Substitutions in an antibody Fv against an archaeal thioredoxin domain-containing protein

The starting design was an antibody Fv that set all six CDR loops against a thioredoxin domain-containing protein from Archaea. Every structure and outcome here came from computational prediction, not from experiment.

Target: MTDAEPRVWIFYSSKTEPELLVFYADGLAYLKDNDIEMKVVDIAEDPDTARDYDVSSTPTVLIEKEGEIEEEFGVVSYLNGILEKENLKEIIEGKVED

Starting design: VH: QVQLQQSGAELVRPGTSVKISCKASGYTFKKKEMGWVKQRPGHGLEWIGDILPLLGIINYNEKFKGKATLTADTSSSTAYMQLSSLTSEDSAVYFCATMSIREAYWGQGTTLTVSS VL: DIQMTQSSSSFSVSLGDRTTITCKASEDISNFLAWFQQKPGNAPRLLISGASTLQTGVPSRFSGSGSGKDYTLSITSLQTEDVATYYCQQLRSYPLTFGGGTKLEIK

Predicted complex (target, then binder):
Amino acid sequence: MTDAEPRVWIFYSSKTEPELLVFYADGLAYLKDNDIEMKVVDIAEDPDTARDYDVSSTPTVLIEKEGEIEEEFGVVSYLNGILEKENLKEIIEGKVED
Amino acid sequence: QVQLQQSGAELVRPGTSVKISCKASGYTFKKKEMGWVKQRPGHGLEWIGDILPLLGIINYNEKFKGKATLTADTSSSTAYMQLSSLTSEDSAVYFCATMSIREAYWGQGTTLTVSS
Amino acid sequence: DIQMTQSSSSFSVSLGDRTTITCKASEDISNFLAWFQQKPGNAPRLLISGASTLQTGVPSRFSGSGSGKDYTLSITSLQTEDVATYYCQQLRSYPLTFGGGTKLEIK
Repeated sequence: MTDAEPRVWIFYSSKTEPELLVFYADGLAYLKDNDIEMKVVDIAEDPDTARDYDVSSTPTVLIEKEGEIEEEFGVVSYLNGILEKENLKEIIEGKVED
Repeated sequence: QVQLQQSGAELVRPGTSVKISCKASGYTFKKKEMGWVKQRPGHGLEWIGDILPLLGIINYNEKFKGKATLTADTSSSTAYMQLSSLTSEDSAVYFCATMSIREAYWGQGTTLTVSS
Repeated sequence: DIQMTQSSSSFSVSLGDRTTITCKASEDISNFLAWFQQKPGNAPRLLISGASTLQTGVPSRFSGSGSGKDYTLSITSLQTEDVATYYCQQLRSYPLTFGGGTKLEIK
């Protein structure tokens, strides 16, 4: 019985973190390689989506399952490398126990 | 509603150690960084370090390496900071704090007095 | 380490006036800056994140601005409850340093 696949939202600002997507390319590739739905939102280009998800600061990572936001990671999590490949794997895959 | 409840005030002698606790509720403890902040009168706020239990990551301000040791117990949702080799310079209020994308949450503070 | 300097340690301001509190970083912090308010006996309260994003429940008379190394917290129409010490904190890189604080007083 498979759980519903998560959707990963990555909110950033190309005006304040222009290198974010390049710096974490390996983490983003992990999501793509495992067919994990990823939504990258540049709030400089799309402030409406940020407002719809009540995202007021960047970078922000949201984990959505079945239409509900289950996890929220803010700027301090970003500084700890939440978007690095191995850390994303732990967040997405590592909690299999009930 | 997020709450951070710290252990009570400590009065200790120089050269000893103390361990301050910060019990968290209202969020998934292991998935959020717990930071620690020192406040002395006239010196403002100093960031000591933080711990992310999920990934086993600990970051220290170099000024506090060897002074502070951060640990966490995910089964009790409690973060700890041990301060060693205490001197009068360690007398301060110590806060634990964590930040959501919308708010920051702070413990009530723990006053440490190191007296000779 | 990135040093954060708040050049004034205190201001005396009249009720209803506009005041600004400044914070200067030793290097570019790209708006990775938070502002906190602290009243005696209490823990700090987050007012502004990302240099300019007002937090939920914070009165609209507070605003943040700046870029690069230079940042400002503005309070329009000062109220009695705004008497506090204000700190900036950079979140650009570890260690996550605070400014020295600016105490706001009523004259």

Numbering is sequential along each chain; binder residues carry VH or VL, and unprefixed residues are the target's. VH Glu33 and VL Tyr94 met the helical stretch from Val75 to Asn80. VH Lys31 and VH Arg102 formed salt bridges to acidic target residues, while CDR-L1 lay beside the loop bearing Thr16 and Glu17. Each variant was made from the current lead, initially this design, and compared with it.

VL N31R rendered the binder much less sticky in the prediction. VL Asn31, in CDR-L1, had rested against Thr16, and with arginine no reliable pose emerged. The long, charged side chain may not have fitted beside that loop.

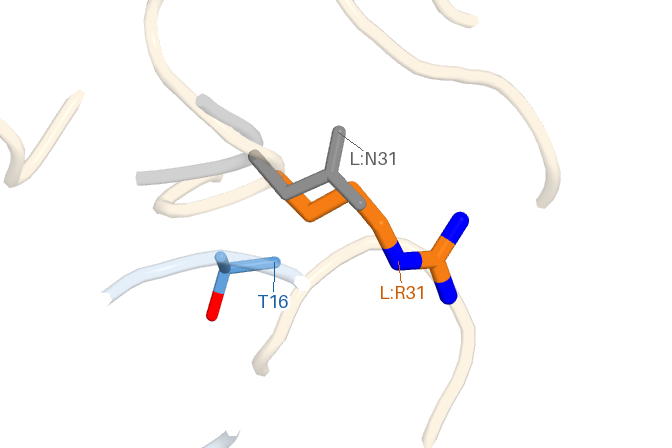
VL N31R beside target Thr16, with the old side chain gray, the new one orange and target residues blue. Here and below, any dashes link polar atoms that lie close in one sampled model; the text goes by what most predictions agree on, which may be fewer bonds.

The modeled complex suggested that VH I101K left binding about unchanged. In CDR-H3, isoleucine had packed against Thr60 and Glu72; lysine kept only Thr60. VH Arg102 lost its salt bridge to Asp54, while VH Lys31 gained a hydrogen bond to the Ile91 backbone, perhaps in compensation. The substitution was not kept.

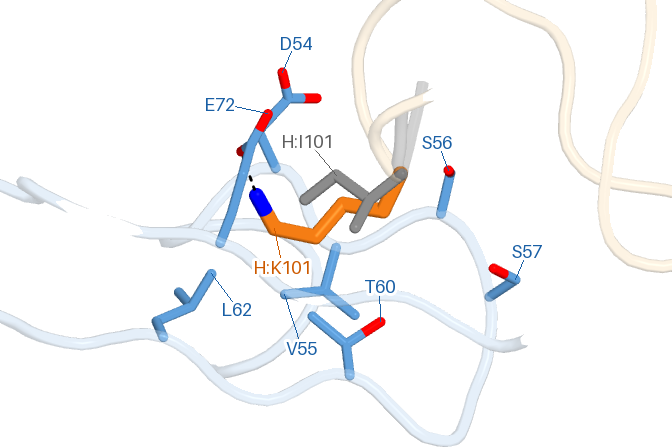
VH I101K with target Asp54, Thr60, Leu62 and Glu72.

VL L96M seemed to hurt predicted binding badly. This CDR-L3 leucine had only grazed Leu79, yet methionine left the complex without a dependable pose. So small a contact did not explain the loss.

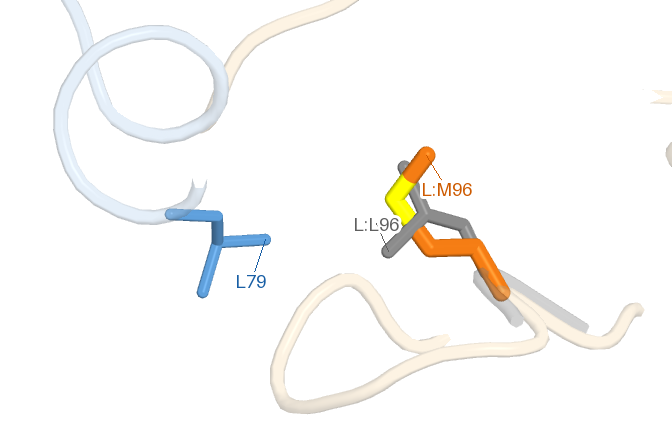
VL L96M near target Leu79, overlaid on the earlier pose.

VL Y94A yielded a binder expected to grip far less firmly, with no convincing placement. The CDR-L3 tyrosine had packed against Leu79 and Asn80 and hydrogen-bonded to the latter. Alanine offers neither a broad ring nor a hydroxyl, which plausibly accounted for the drop.

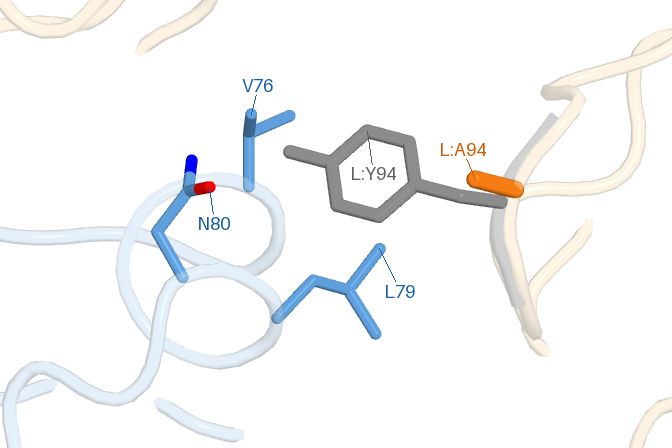
VL Y94A with target Val76, Leu79 and Asn80, overlaid on the earlier pose.

VL S30V sharply weakened predicted affinity. The CDR-L1 serine had just brushed Thr16, and the valine variant could not be placed with confidence. A branched side chain unable to hydrogen-bond may have suited this polar edge poorly.

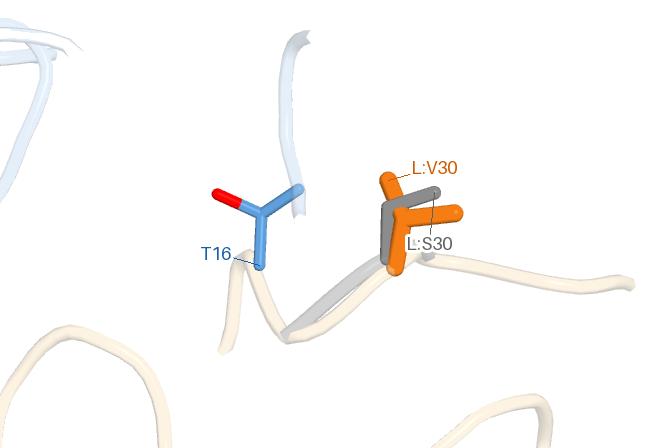
VL S30V near target Thr16, overlaid on the earlier pose.

VL S30Q likely favored complex formation, by the model's estimate. Where serine had hardly reached, glutamine packed against Thr16 and hydrogen-bonded to its backbone; VH Lys31 also gained contact with Phe73. Length combined with a polar tip apparently supplied what valine could not. This variant became the current lead.

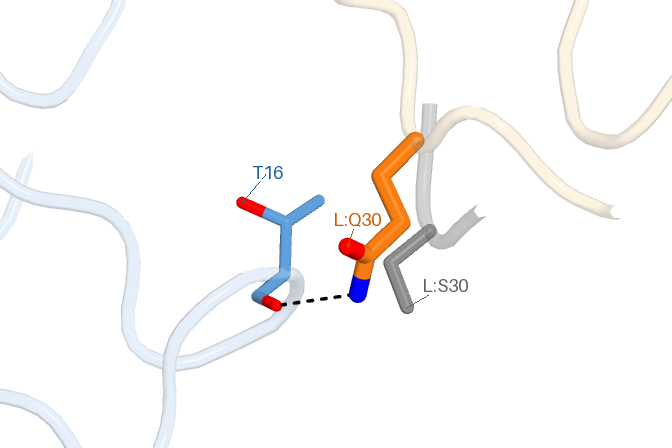
VL S30Q with target Thr16.

VL G50Y made the binder far less sticky in the model. The CDR-L2 glycine had sat lightly against Ser56 and Ser57, and tyrosine gave no trustworthy pose. In these surroundings, the ring may have lacked room.

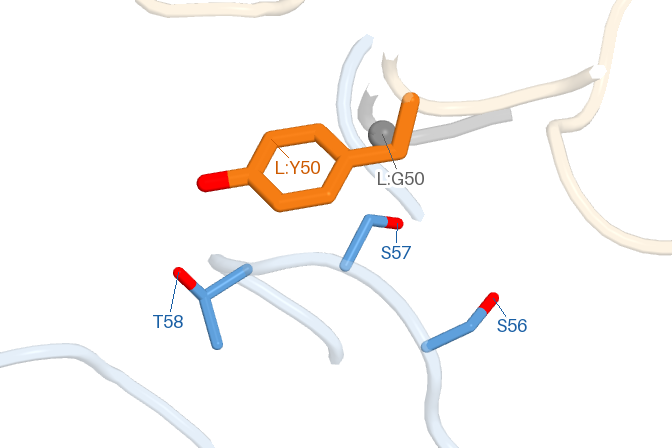
VL G50Y with target Ser56, Ser57 and Thr58.

Modeling suggested that VH L55S/VL Q30Y greatly loosened binding, leaving the pose uncertain. The pair replaced a CDR-H2 leucine that packed on Asn87 and the glutamine that bonded to the Thr16 backbone. Lost nonpolar surface, a bulky ring in place of the amide, or both could have been responsible.

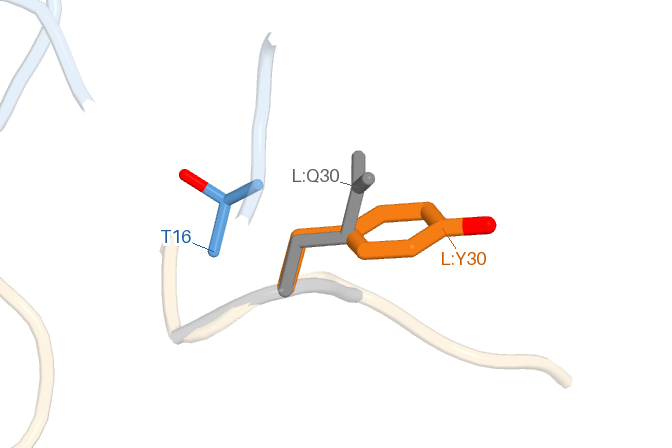
VL Q30Y near target Thr16, overlaid on the earlier pose.

VL R92G appeared very damaging to predicted binding, and no firm pose was found. The arginine had made only marginal contact with Leu79, so direct contacts offered little explanation. Glycine may have made CDR-L3 too flexible, or the positive charge may have mattered against this acidic target.

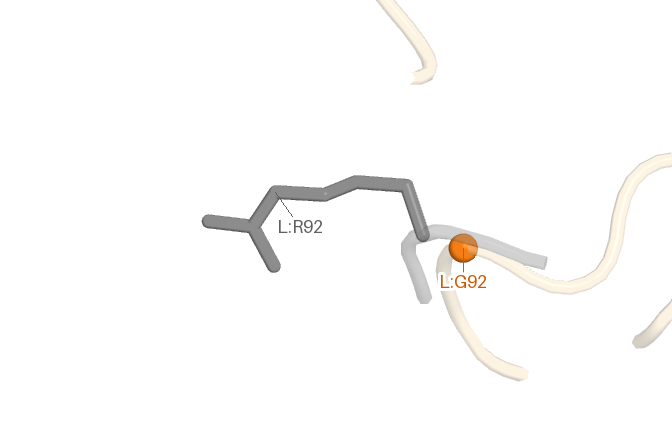
VL R92G, with no target residue close enough to be drawn.

VH L55H/VL L96P gave a binder predicted to hold much less firmly, without a settled pose. VH Leu55 had packed against Asn87, and VL Leu96 had skimmed Val76 and Leu79. Histidine is more polar than leucine and proline constrains the backbone, but their effects could not be separated.

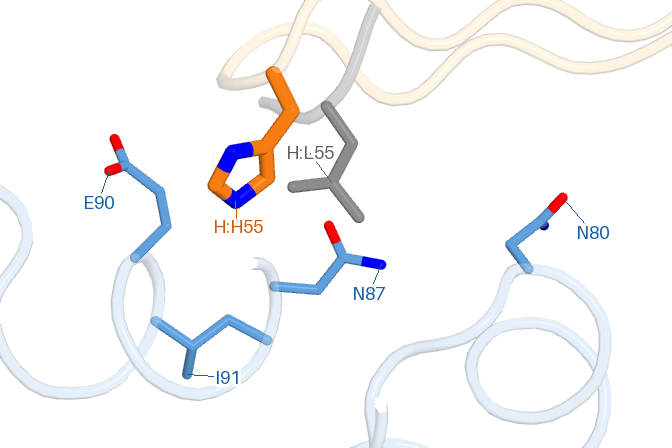
VH L55H with target Asn80, Asn87, Glu90 and Ile91, overlaid on the earlier pose.

VL F32R/G50Y greatly improved predicted affinity. VL Phe32, in CDR-L1, had packed against Thr58, Pro59 and Val75; arginine retained Val75 and added a salt bridge to Glu17. VL Tyr50 went beyond glycine's faint contacts, packing on Ser57 and hydrogen-bonding to Thr58. VL Thr53 moved its hydrogen bond from the Ser56 backbone to the side chain, and VH Lys31 left Phe73.

Since G50Y alone had fared badly on the same lead, removing the phenylalanine may have freed space near Thr58 for the tyrosine. F32R was never tried alone, so its own share remained unknown. Both were carried into the current lead.

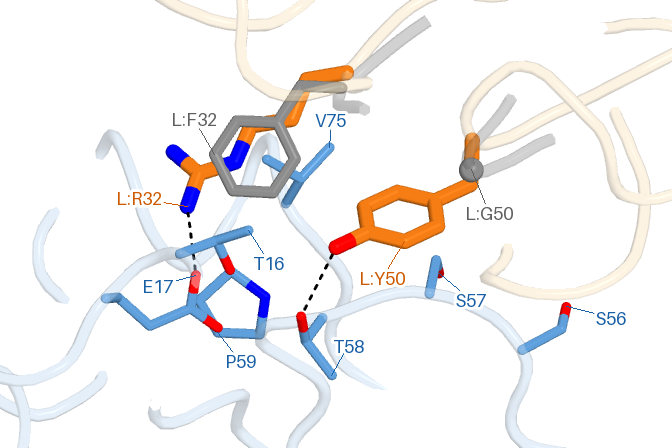
VL F32R/G50Y with target Glu17, Ser57, Thr58, Pro59 and Val75.

VL L91I likely left complex formation unaffected in the model. In CDR-L3, leucine had packed on Val75; isoleucine reached Val76 too, and VL Arg32 gained a hydrogen bond to the Thr58 backbone. Either isomer seemed to suit this nonpolar patch, and leucine stayed.

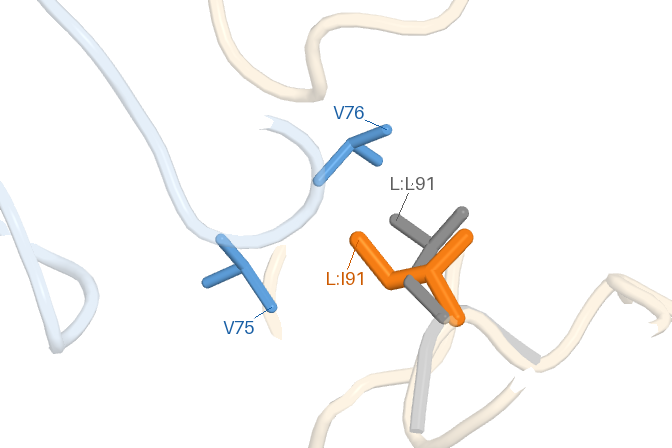
VL L91I with target Val75 and Val76.

VH E33T left the binder far less sticky by prediction, with no credible pose. The CDR-H1 glutamate had packed on Val76 and Ser77 and hydrogen-bonded to Asn80 and to both the backbone and side chain of Ser77. Threonine, short and uncharged, probably could not reproduce that network.

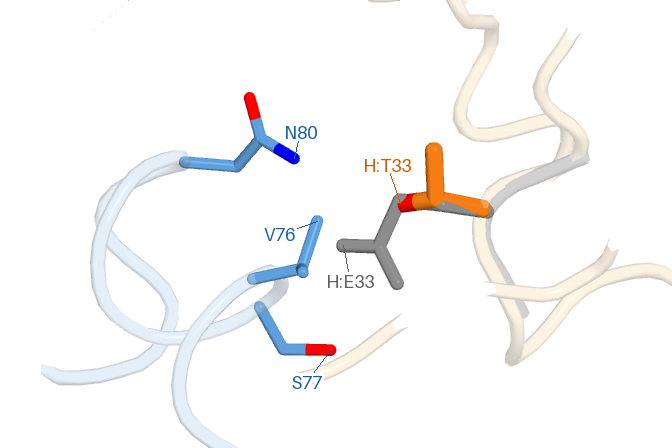
VH E33T with target Val76, Ser77 and Asn80, overlaid on the earlier pose.

The modeled complex indicated that VH L52I tightened binding. The CDR-H2 leucine had scarcely met Asn80, whereas isoleucine packed against it. VH Lys31 gained packing on Phe73 and Ile91, and VH Lys32 on Phe73, although VH Glu33 lost its bond to Asn80. Branching nearer the backbone may have seated the VH loops more snugly. This variant became the current lead.

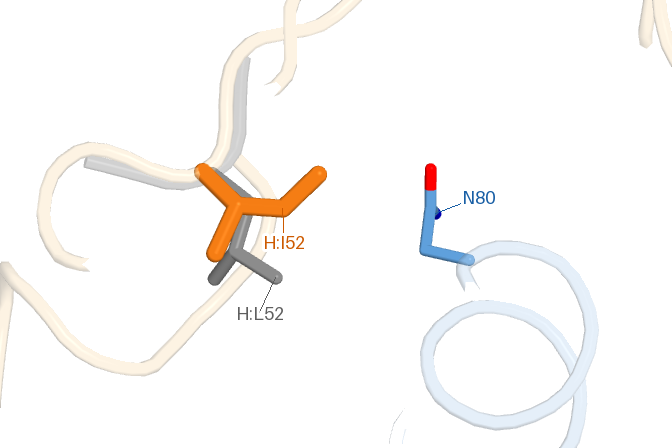
VH L52I with target Asn80.

VH I101K/VL L91I looked neutral for predicted binding, as each had separately. VH Lys101 gave up isoleucine's packing on Thr60 and Glu72, keeping only a slight touch on the latter. VL Ile91 packed on Val75 and Val76, which leucine had only brushed in this lead. VH Arg102 gained packing on Glu72, and VL Gln30 on Thr16. Neither substitution was kept.

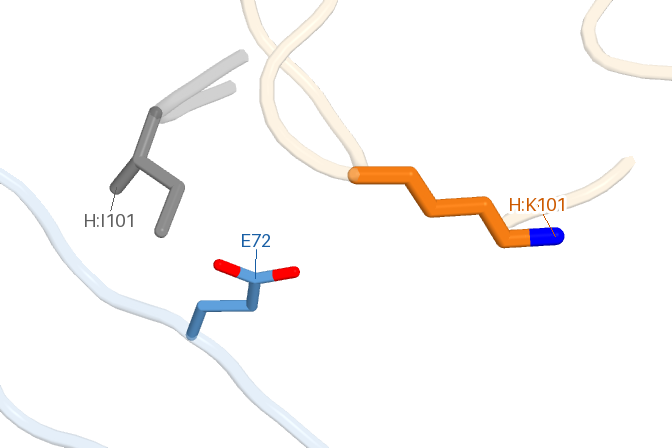
VH I101K near target Glu72, with the old binder overlaid on the new pose.

VH E33G/VL Y50V produced a binder expected to grip far more weakly, and its pose was unresolved. It removed both the glutamate that held Val76 and Ser77 and the tyrosine that engaged Ser57 and Thr58. Neither replacement can hydrogen-bond through a side chain. The glutamate's loss might have sufficed, given VH E33T, but neither substitution was isolated.

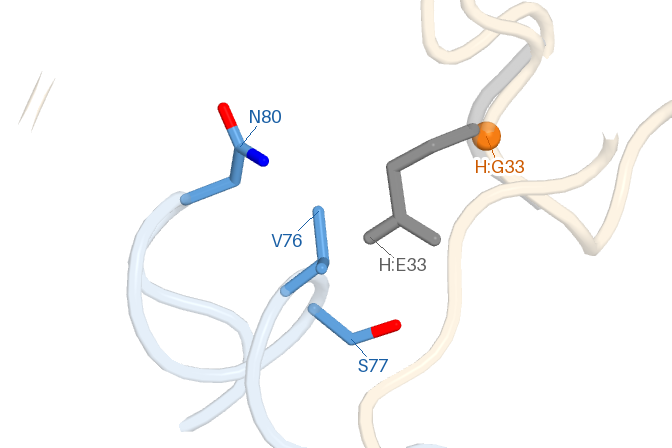
VH E33G with target Val76, Ser77 and Asn80, overlaid on the earlier pose.

The best design overall carried VH L52I and VL S30Q/F32R/G50Y. It had a confidently modeled interface and was predicted to bind far better than the start.

Final design: VH: QVQLQQSGAELVRPGTSVKISCKASGYTFKKKEMGWVKQRPGHGLEWIGDIIPLLGIINYNEKFKGKATLTADTSSSTAYMQLSSLTSEDSAVYFCATMSIREAYWGQGTTLTVSS VL: DIQMTQSSSSFSVSLGDRTTITCKASEDIQNRLAWFQQKPGNAPRLLISYASTLQTGVPSRFSGSGSGKDYTLSITSLQTEDVATYYCQQLRSYPLTFGGGTKLEIK

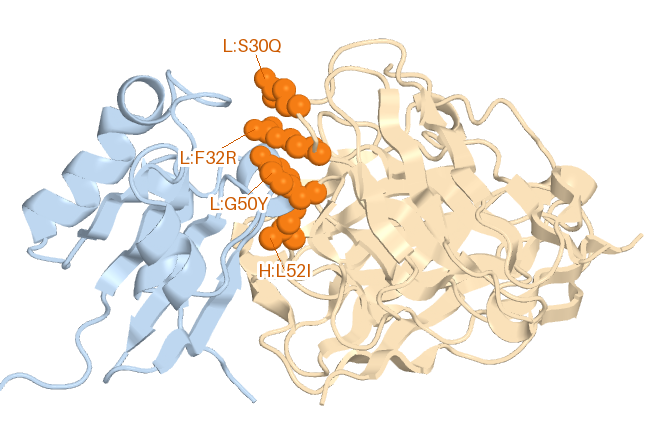
The whole final complex, with the target pale blue, the binder pale orange and side chains that differ from the start as orange spheres.

The predictions favored a firm hold on the target's Val75 to Asn80 stretch: glutamate at VH 33 to bond with Ser77, tyrosine at VL 94 against Leu79 and Asn80, and isoleucine at VH 52. Around that center, the favored design met acidic residues with basic ones, pairing VH Lys31 with Glu71, VH Arg102 with Asp54 and Glu72, and VL Arg32 with Glu17. Tyrosine at VL 50 suited the loop at Ser57 and Thr58 only alongside VL Arg32. Glutamine was preferred at VL 30, although its Thr16 contact did not persist in the final model.

VH 101 accepted isoleucine or lysine, and VL 91 leucine or isoleucine. The predictions disfavored shortening VH Glu33 or VL Tyr94, and placing valine at VL 30 or arginine at VL 31. They also favored retaining VL Arg92 and VL Leu96, however slight their initial contacts, and, on evidence from paired substitutions only, VH Leu55.